# Tuning an antibody Fv against FMN reductase

An arginine projecting from a helix marked the site on the target, FMN reductase (NADPH) from Betaproteobacteria, where an antibody Fv was placed. Every structure here was computed, and every verdict on binding was a prediction drawn from a modeled interface, with nothing measured.

Target sequence: MSNRIAIIAGSPSEGSRSAALAGHAAERLAARGIATRTVHVRRLPAEELLQARSGIGTSEALRTIAESAAVVIATPVYKASFSGLLKVFLDLLPIDGLRGKAVLPLATGASPGHMLALDYGLRPVLAALGAYPVLPSVYGLDSQLTNPAEGRLVIEPVLELRLLEGVDRLAEAVRKSAPVQHTLHEATLT

Starting Fv: VH: EVQLVQSGAEVKKPGESLRISCKGSGYSFTSEAIEWVRQMPGKGLEWMGDIISSFGVITYSPSFQGHVTISADKSISTAYLQWSSLKASDTAMYYCARELGGGRRVFAYWGQGTLVTVSS VL: DIVMTQTPLSLPVTPGEPASISCKSSQSLFDDDDGEDMVTWYLQKPGQSPQLLIYWASKRASGVPDRFSGSGSGTDFTLKISRVEAEDVGVYYCQNSLNIPVTFGQGTKLEIK

The predicted pose of the binder on its target:
Amino acid sequence: MSNRIAIIAGSPSEGSRSAALAGHAAERLAARGIATRTVHVRRLPAEELLQARSGIGTSEALRTIAESAAVVIATPVYKASFSGLLKVFLDLLPIDGLRGKAVLPLATGASPGHMLALDYGLRPVLAALGAYPVLPSVYGLDSQLTNPAEGRLVIEPVLELRLLEGVDRLAEAVRKSAPVQHTLHEATLT
Amino acid sequence: EVQLVQSGAEVKKPGESLRISCKGSGYSFTSEAIEWVRQMPGKGLEWMGDIISSFGVITYSPSFQGHVTISADKSISTAYLQWSSLKASDTAMYYCARELGGGRRVFAYWGQGTLVTVSS
Amino acid sequence: DIVMTQTPLSLPVTPGEPASISCKSSQSLFDDDDGEDMVTWYLQKPGQSPQLLIYWASKRASGVPDRFSGSGSGTDFTLKISRVEAEDVGVYYCQNSLNIPVTFGQGTKLEIK
Repeated sequence: MSNRIAIIAGSPSEGSRSAALAGHAAERLAARGIATRTVHVRRLPAEELLQARSGIGTSEALRTIAESAAVVIATPVYKASFSGLLKVFLDLLPIDGLRGKAVLPLATGASPGHMLALDYGLRPVLAALGAYPVLPSVYGLDSQLTNPAEGRLVIEPVLELRLLEGVDRLAEAVRKSAPVQHTLHEATLT
Repeated sequence: EVQLVQSGAEVKKPGESLRISCKGSGYSFTSEAIEWVRQMPGKGLEWMGDIISSFGVITYSPSFQGHVTISADKSISTAYLQWSSLKASDTAMYYCARELGGGRRVFAYWGQGTLVTVSS
Repeated sequence: DIVMTQTPLSLPVTPGEPASISCKSSQSLFDDDDGEDMVTWYLQKPGQSPQLLIYWASKRASGVPDRFSGSGSGTDFTLKISRVEAEDVGVYYCQNSLNIPVTFGQGTKLEIK
């Protein structure tokens, strides 16, 4: 089994703030020796998503989730909740598709008042999928994230600290729950 | 330890059905894909497809889509490859394999193979 | 589909001599997420199942002798055996591990002359 963490990028737009925040989380996980792989939901075939029926176009994304020890879910706030695009992807998972997996929710939006409403919408879905633990969400205001088209992401220090705390909890959850496995890099076992 | 044990050799006639099996042990069967590979006599390796049974996701190579059925029975940690109507061209060695953990399509563990012979 | 092209297809070798097998892919096998080239090498000894030798272009599988090494990047990959032994006889395959459908090279038959 893999110690890899899957990232589900639920934004319909390229270069979104939520995807940038998830990318920063991936960099911090990599610095701790934890590989990640990103599922970009917007790039998956719409027919499979809308029919809730997996096929060749979504099979690798589903395999990535199935084989991952934990998941980061990144979404913009749309209508005081997570994106509909994220929901149609989550609908492809089996009933217990997140069983035994820790989840770190990441979200971005314009209003501080949406954080609780976002959690209220997303956490029941994650619970129905068997996710445990579901870590405290990291919610970034758009004003706390400057994502220049060709530049580096600029994160307000308070938000960055909360992200790093979330990443650390996620990494620890993966370490604690790691099964015995035959790893790709067994040469390090000397 | 990971082990994959396949069902024994089969001799069949064209038009007959057949199901061969691959039983896995020493790993989480439902969370890891089982891969199927064909080797025709004197030829190279051909990937046929796989299944990850916890998700019910089956992926076929385009060359094999509609010609075989891949399935699994989680309760006995067994994957299956099935033909509804065999052809002489199905004569081959069939292997099951499992990935190295985190190795994405790196086939570290192989069954012993099942020889299927289809002749009139 | 990614095409994997091996050369040579037949490789007679004197015991104790080096051997080298080339594998070229029709597309880059570099994976941005893992930072590795996703080519895998197998040996199929006579009458046996394939066995993993090298993955991610250069990583030796557990239990594989260090006389086997892999190198290359992008589209050009090489498997080397520093000193061939009698037990190394068989057919060597490279494999695209990057994308489905999974594809293999045609195989290189290594034999003792």

Numbering runs sequentially along each chain. Binder residues are labeled heavy or light, and all others belong to the target.

In the starting model, that arginine, target R63, formed salt bridges with heavy E35, D50 and E99. Heavy F55 lay against a hydrophobic patch of target L62, I65, A66, L93, P94 and G97. Light D31, D33 and D34 paired with target R37, while light I100 rested on target I56 and E60. Each mutant was made from, and compared with, the best design so far, called the parent.

## Mutant 1

According to the structural model, heavy G102->D left binding essentially unaffected. The CDR-H3 glycine had grazed target S2 and R4, and the aspartate formed a hydrogen bond to S2. Such a bond may gain little when water can serve as a partner instead. The starting design remained the parent.

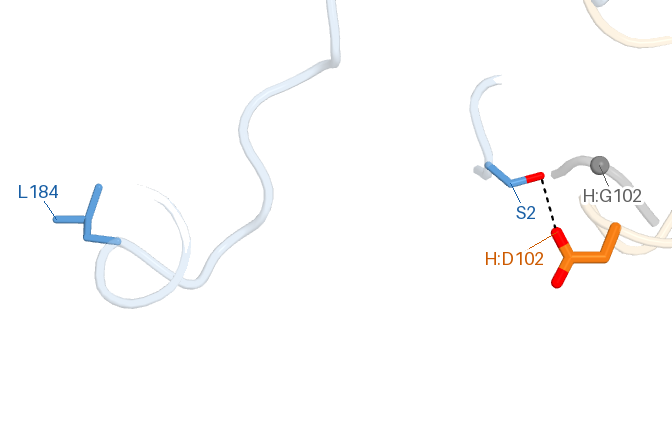
Heavy G102->D near target S2 and L184, with the old residue in gray, the new side chain in orange and target residues in blue. Only one of the repeated predictions is pictured each time, with dashes for its possible hydrogen bonds; a bond that most other predictions lack is treated as absent in the text.

## Mutant 2

With heavy S31->G/F55->W/R104->P, predicted binding came out far weaker than for the parent. Heavy position 31 stayed marginal, and the tryptophan covered the same patch as the phenylalanine. In CDR-H3, proline gave up the arginine's close contact with target R37, and the pose shifted. Proline may have distorted the loop by restricting its backbone, though its effect was not isolated. The mutant was dropped.

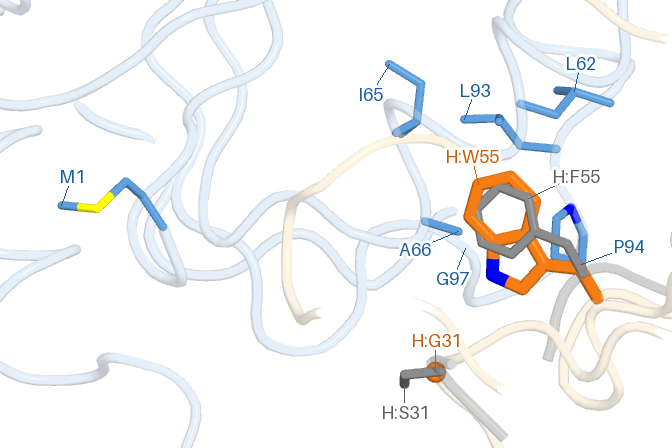
Heavy F55->W/S31->G with target M1, L62, I65, A66, L93, P94 and G97.

## Mutant 3

Heavy F55->N/light D31->G/light K59->G was evaluated next and was predicted to bind far more weakly than the parent. It could not be placed reliably on the target, so its contacts were unknown. Light K59 had made no consistent contact, making the loss of the heavy F55 ring or of the light D31 salt bridge to target R37 the likelier cause. A small, polar asparagine is generally a poor match for a hydrophobic patch. The parent was kept.

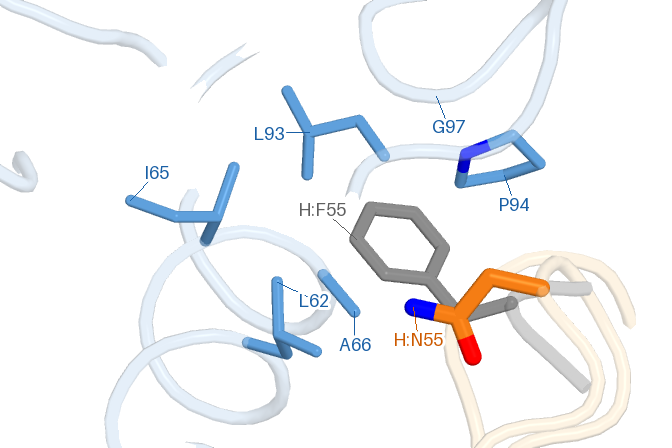
Heavy F55->N beside target L62, I65, A66, L93, P94 and G97.

## Mutant 4

Once heavy F55->W/heavy V57->L/light I100->Y was introduced, binding was expected to increase relative to the parent. In CDR-H2, tryptophan spread a larger ring over the hydrophobic patch, and leucine met target L62 and R63 where valine had met S59 and L62. The CDR-L3 tyrosine retained contact with target I56 and E60, reached S59, and hydrogen-bonded to R63, which an isoleucine side chain cannot do.

The pose shifted too: heavy R104 gained a salt bridge to target E60 and a hydrogen bond to T64, though it neared the like-charged R63, and heavy E32 no longer sat close to target E67. No single substitution could claim the gain, and all three passed into the new parent.

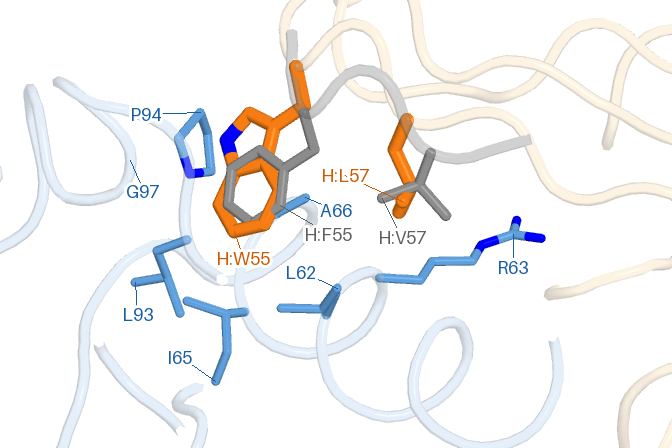
Heavy F55->W/V57->L among target L62, R63, I65, A66, L93, P94 and G97.

## Mutant 5

Introduced into this parent, heavy E32->R was a predicted improvement for binding. The CDR-H1 glutamate had lacked a regular partner, whereas arginine brushed target S2, E67 and E186. A positive charge plausibly suited those acidic neighbors better. As the pose moved, heavy I52 traded target R63 for E67, and heavy R98 paired with target E186. Heavy R104 drew away from target R63 and lost its bond to T64. This mutant became the parent.

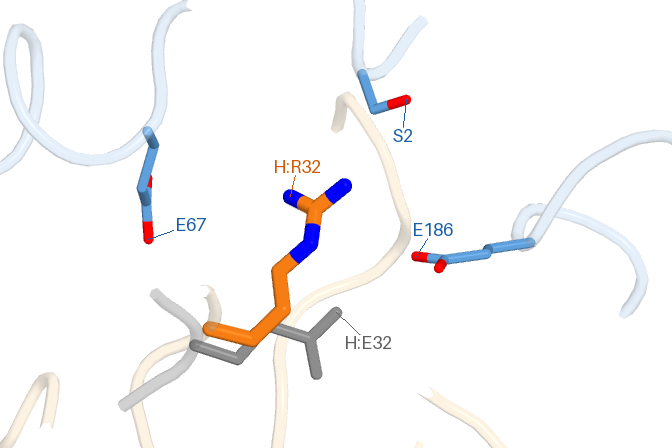
Heavy E32->R with target S2, E67 and E186.

## Mutant 6

With light W56->F, computed binding came out weaker than for the parent. Neither ring at this CDR-L2 position engaged the target consistently, so direct contacts did not explain the result. Among the changes elsewhere, heavy L100 lost target L189 and heavy R98 lost target E186, hinting at an indirect effect on CDR-H3. The tryptophan stayed.

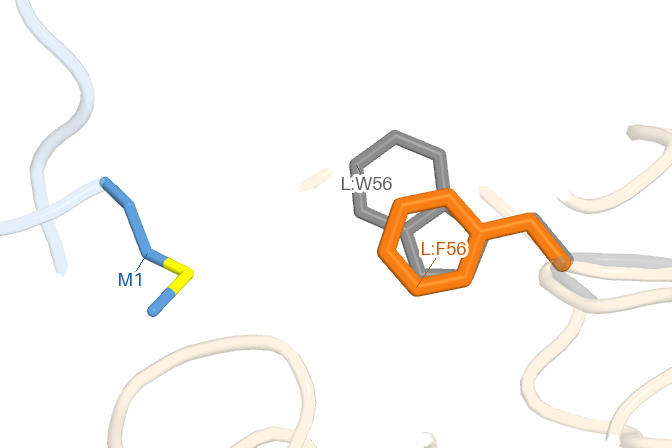
Light W56->F shown with target M1.

## Mutant 7

On evaluation, light A61->K was predicted to bind about as strongly as the parent. This CDR-L2 position stayed clear of the interface with either side chain. Light Y100 gained contact with target S59, while the salt bridge from heavy R98 to target E186 disappeared, suggesting that this bridge mattered little. The lysine was not kept.

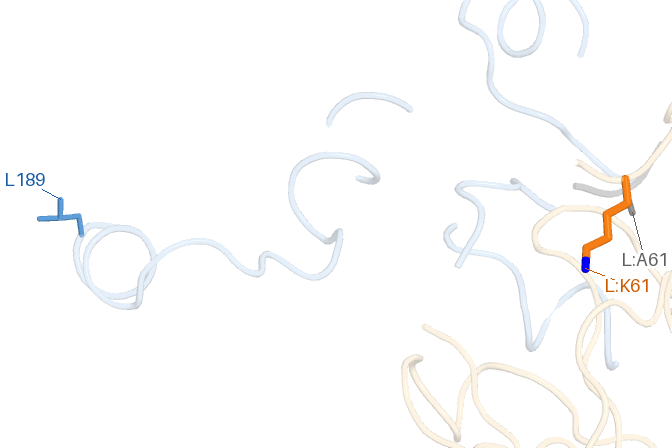
Light A61->K shown with target L189.

## Mutant 8

Once heavy L57->V/E99->D/G102->K was made, binding was expected to decrease relative to the parent. The shorter valine held target L62 but lost R63. Aspartate preserved the salt bridge to target R63, still near the like-charged E67, and heavy K102 made a backbone hydrogen bond to target R4. The contacts with target E186 and L189 also went, as in mutant 6. Looser packing may have contributed, but the substitutions could not be separated, and none was retained.

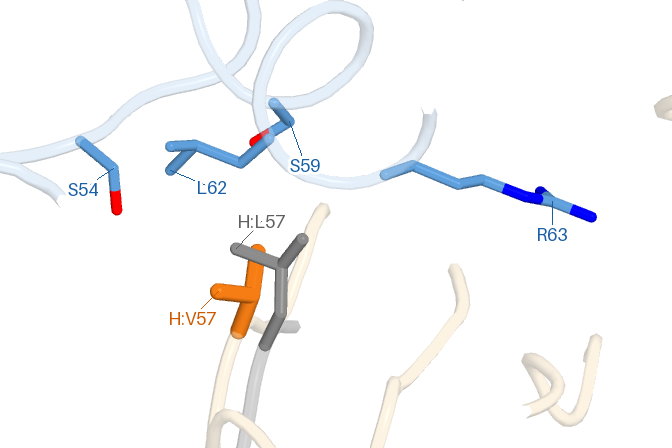
Heavy L57->V beside target S54, S59, L62 and R63.

## Mutant 9

Introduced together, heavy T30->A/heavy I52->L/heavy R105->F/light N99->R amounted to an improvement in predicted binding. Heavy R105 had formed a salt bridge with target E60 but sat close to the positive R63. Phenylalanine still leaned on E60, and relief from repulsion may have outweighed the lost bridge.

Heavy A30 remained outside the interface, heavy L52 touched the helix more lightly than isoleucine had, and light R99 only skimmed target E60. The heavy R98 bridge to target E186 was lost again. Credit belonged to the set, and all four substitutions entered the new parent.

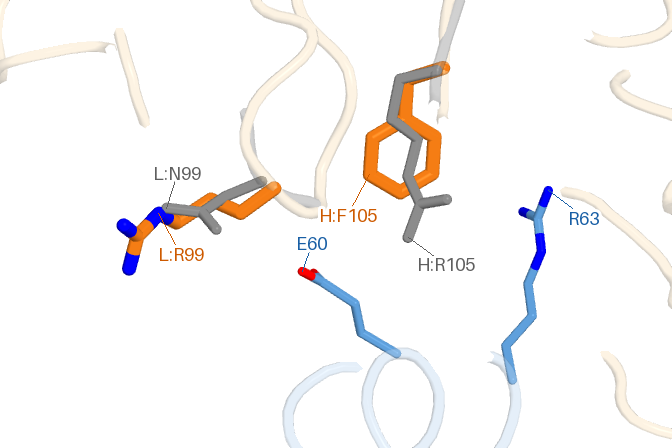
Heavy R105->F/light N99->R with target E60 and R63.

## Mutant 10

According to the structural model, heavy A33->P left binding about the same. Alanine had only grazed target R63 and E67, whereas proline settled against R63, as did heavy R104 and light Y100. However, the salt bridges from heavy E35 to target R63 and from heavy R104 to target E60 broke. Gains and losses apparently canceled, and the parent stood.

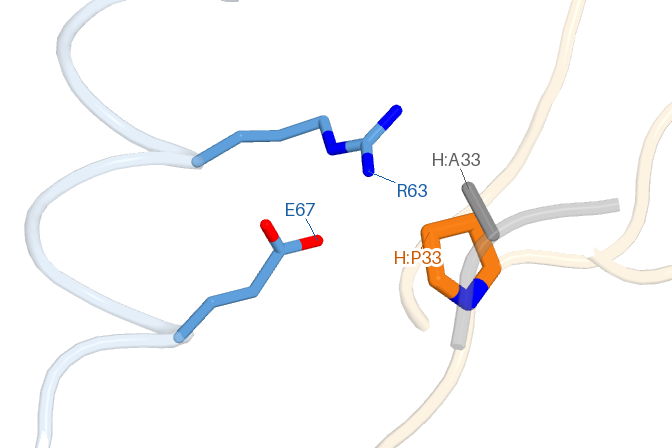
Heavy A33->P next to target R63 and E67.

## Mutant 11

With heavy F105->W/light D33->K/light Y100->H, predicted binding came out far weaker than for the parent. Tryptophan kept the contact with target E60. Lysine, however, put a positive side chain against target R37, removing the aspartate's salt bridge there and its hydrogen bonds to T38. Histidine bonded to target S59 but lost the tyrosine's hold on E60 and R63. Both light-chain substitutions were plausible causes, and the mutant was discarded.

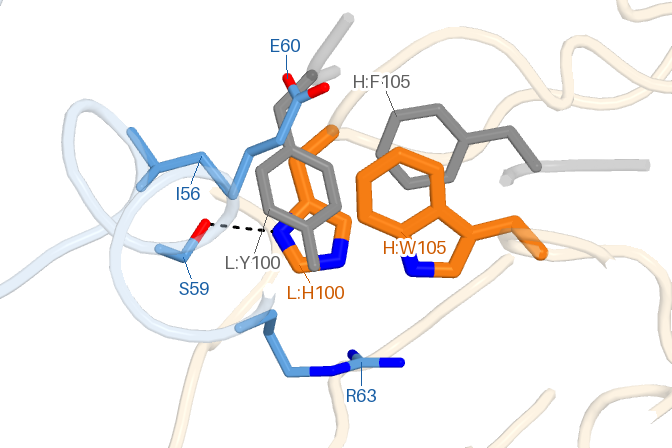
Light Y100->H/heavy F105->W with target I56, S59, E60 and R63.

## Mutant 12

Light L98->V was evaluated and was expected to bind about as well as the parent. Both hydrophobic side chains made only glancing contact with target E60, so there was probably little to gain or lose. Heavy R104 added a hydrogen bond to the target E60 backbone without evident benefit. Leucine was retained.

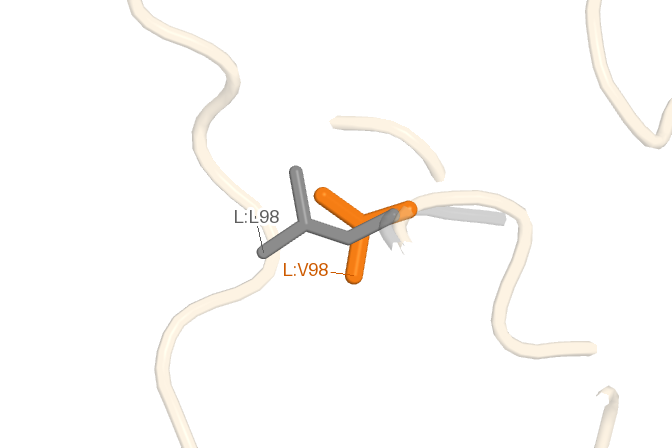
Light L98->V, with no target residue near enough to be drawn.

## Mutant 13

Once heavy L52->R/light L98->F/light Y100->I was in place, binding was expected to fall far below that of the parent. The new arginine paired with target E67 but brought positive charge close to R63. Light F98 stayed peripheral, while isoleucine lost the tyrosine's contact with target S59 and hydrogen bond to R63. Heavy L57 also let go of those two residues. New salt bridges elsewhere apparently could not offset the disturbance around target R63, and the parent was unchanged.

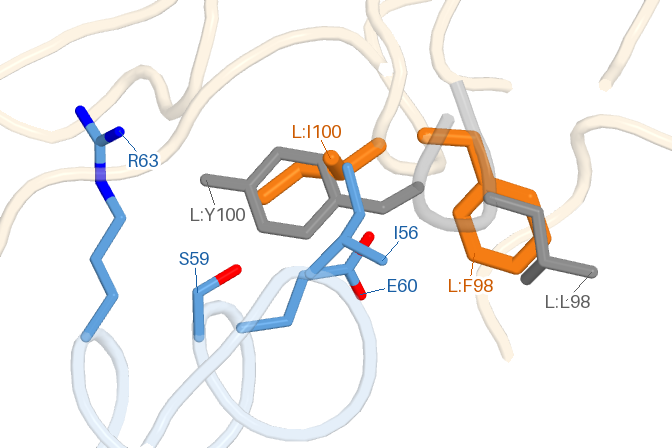
Light Y100->I/L98->F with target I56, S59, E60 and R63.

## Mutant 14

Introduced into the parent, heavy L52->Y/heavy R104->Q/light Y100->H was a predicted setback for binding. Heavy Y52 lay more fully across target R63, A66 and E67. Glutamine, however, surrendered the arginine's contacts with target R37, E60 and T64, and histidine bonded to target S59 in place of R63. Heavy T59 lost its own bond to target S59. These losses seemed to outweigh the added packing, and nothing was carried forward.

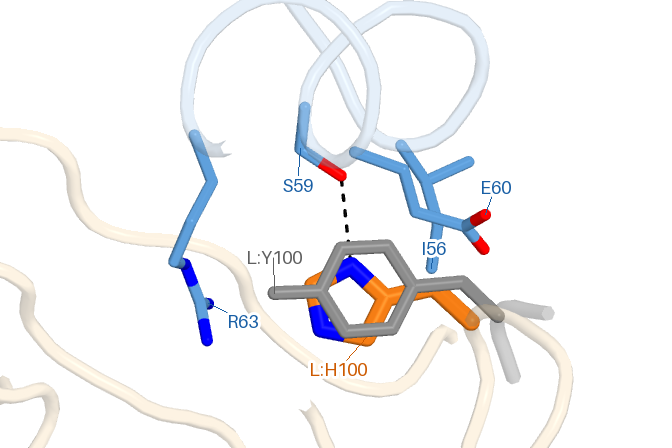
Light Y100->H beside target I56, S59, E60 and R63.

## Mutant 15

According to the structural model, light D31->E made little difference to binding. The longer acid rested against target R37 but no longer formed a salt bridge with it, while heavy R104 switched its bridge from target E60 to E67. Light D33 and D34 may have been enough to satisfy target R37. The aspartate stayed.

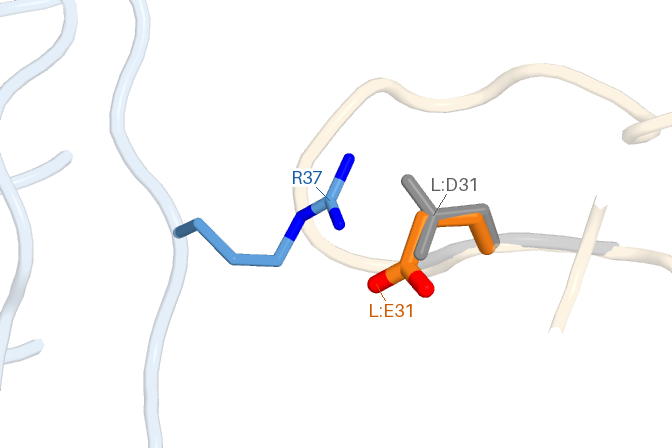
Light D31->E next to target R37.

## Mutant 16

With heavy S31->N, modeled binding came out about equal to the parent's. Serine had made only faint contact with target M1 and E67, and asparagine found no lasting partner. This edge of CDR-H1 appeared to contribute little, and the substitution was not adopted.

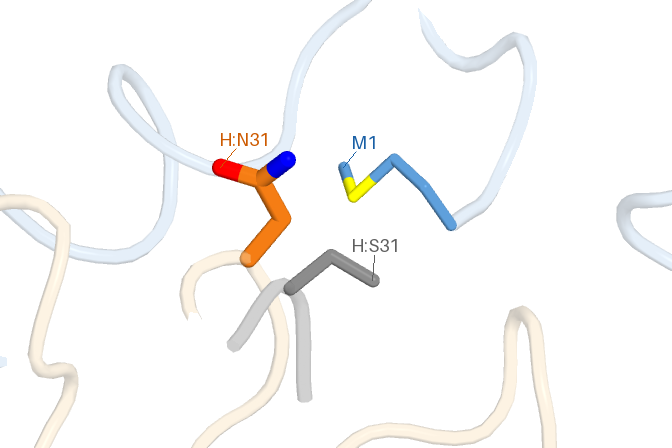
Heavy S31->N shown with target M1.

## Mutant 17

When evaluated, heavy E99->W/light R99->H/light Y100->R was predicted to bind far more weakly than the parent. Tryptophan touched target R63 but could not replace the glutamate's salt bridge, and light R100 set a positive charge near R63 where tyrosine had offered a hydrogen bond. Light H99 remained marginal. Removing an acid while adding a base probably made the surroundings of that target arginine much less favorable. The mutant was set aside.

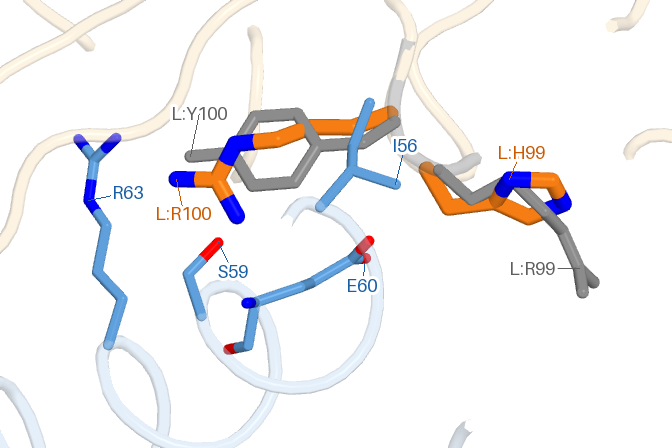
Light Y100->R/R99->H with target I56, S59, E60 and R63.

## What the predictions favored

Mutant 9 was the best design overall, with predicted binding far stronger than at the start and a confidently modeled interface. It carried heavy T30->A/E32->R/I52->L/F55->W/V57->L/R105->F and light N99->R/I100->Y.

Final Fv: VH: EVQLVQSGAEVKKPGESLRISCKGSGYSFASRAIEWVRQMPGKGLEWMGDILSSWGLITYSPSFQGHVTISADKSISTAYLQWSSLKASDTAMYYCARELGGGRFVFAYWGQGTLVTVSS VL: DIVMTQTPLSLPVTPGEPASISCKSSQSLFDDDDGEDMVTWYLQKPGQSPQLLIYWASKRASGVPDRFSGSGSGTDFTLKISRVEAEDVGVYYCQNSLRYPVTFGQGTKLEIK

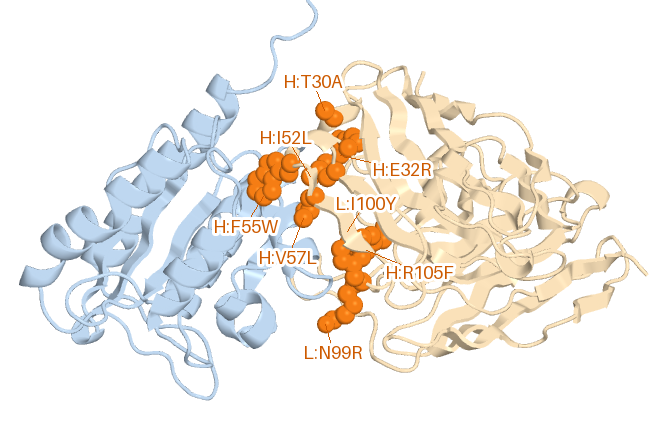
The whole final complex, with the target in pale blue, the binder in pale orange and side chains that differ from the start as orange spheres.

The predictions favored acids facing the target's arginines: heavy E35, D50 and E99 around target R63, and light D31, D33 and D34 around target R37. They also favored a large aromatic at heavy 55 over the hydrophobic patch, leucine at heavy 57, and tyrosine at light 100, spanning target I56 and E60 while bonding to R63. Every mutant that replaced this tyrosine fared worse, though each carried other substitutions too.

Positive charge depended on placement. Arginine at heavy 32 was the only gain traced to a single substitution, and heavy R104 reached target E60 and T64, whereas the best design held a neutral phenylalanine at heavy 105. With the caution due to grouped substitutions, the models argued against a small polar residue at heavy 55, against proline or glutamine at heavy 104, and against new positive charges beside target R37 or R63.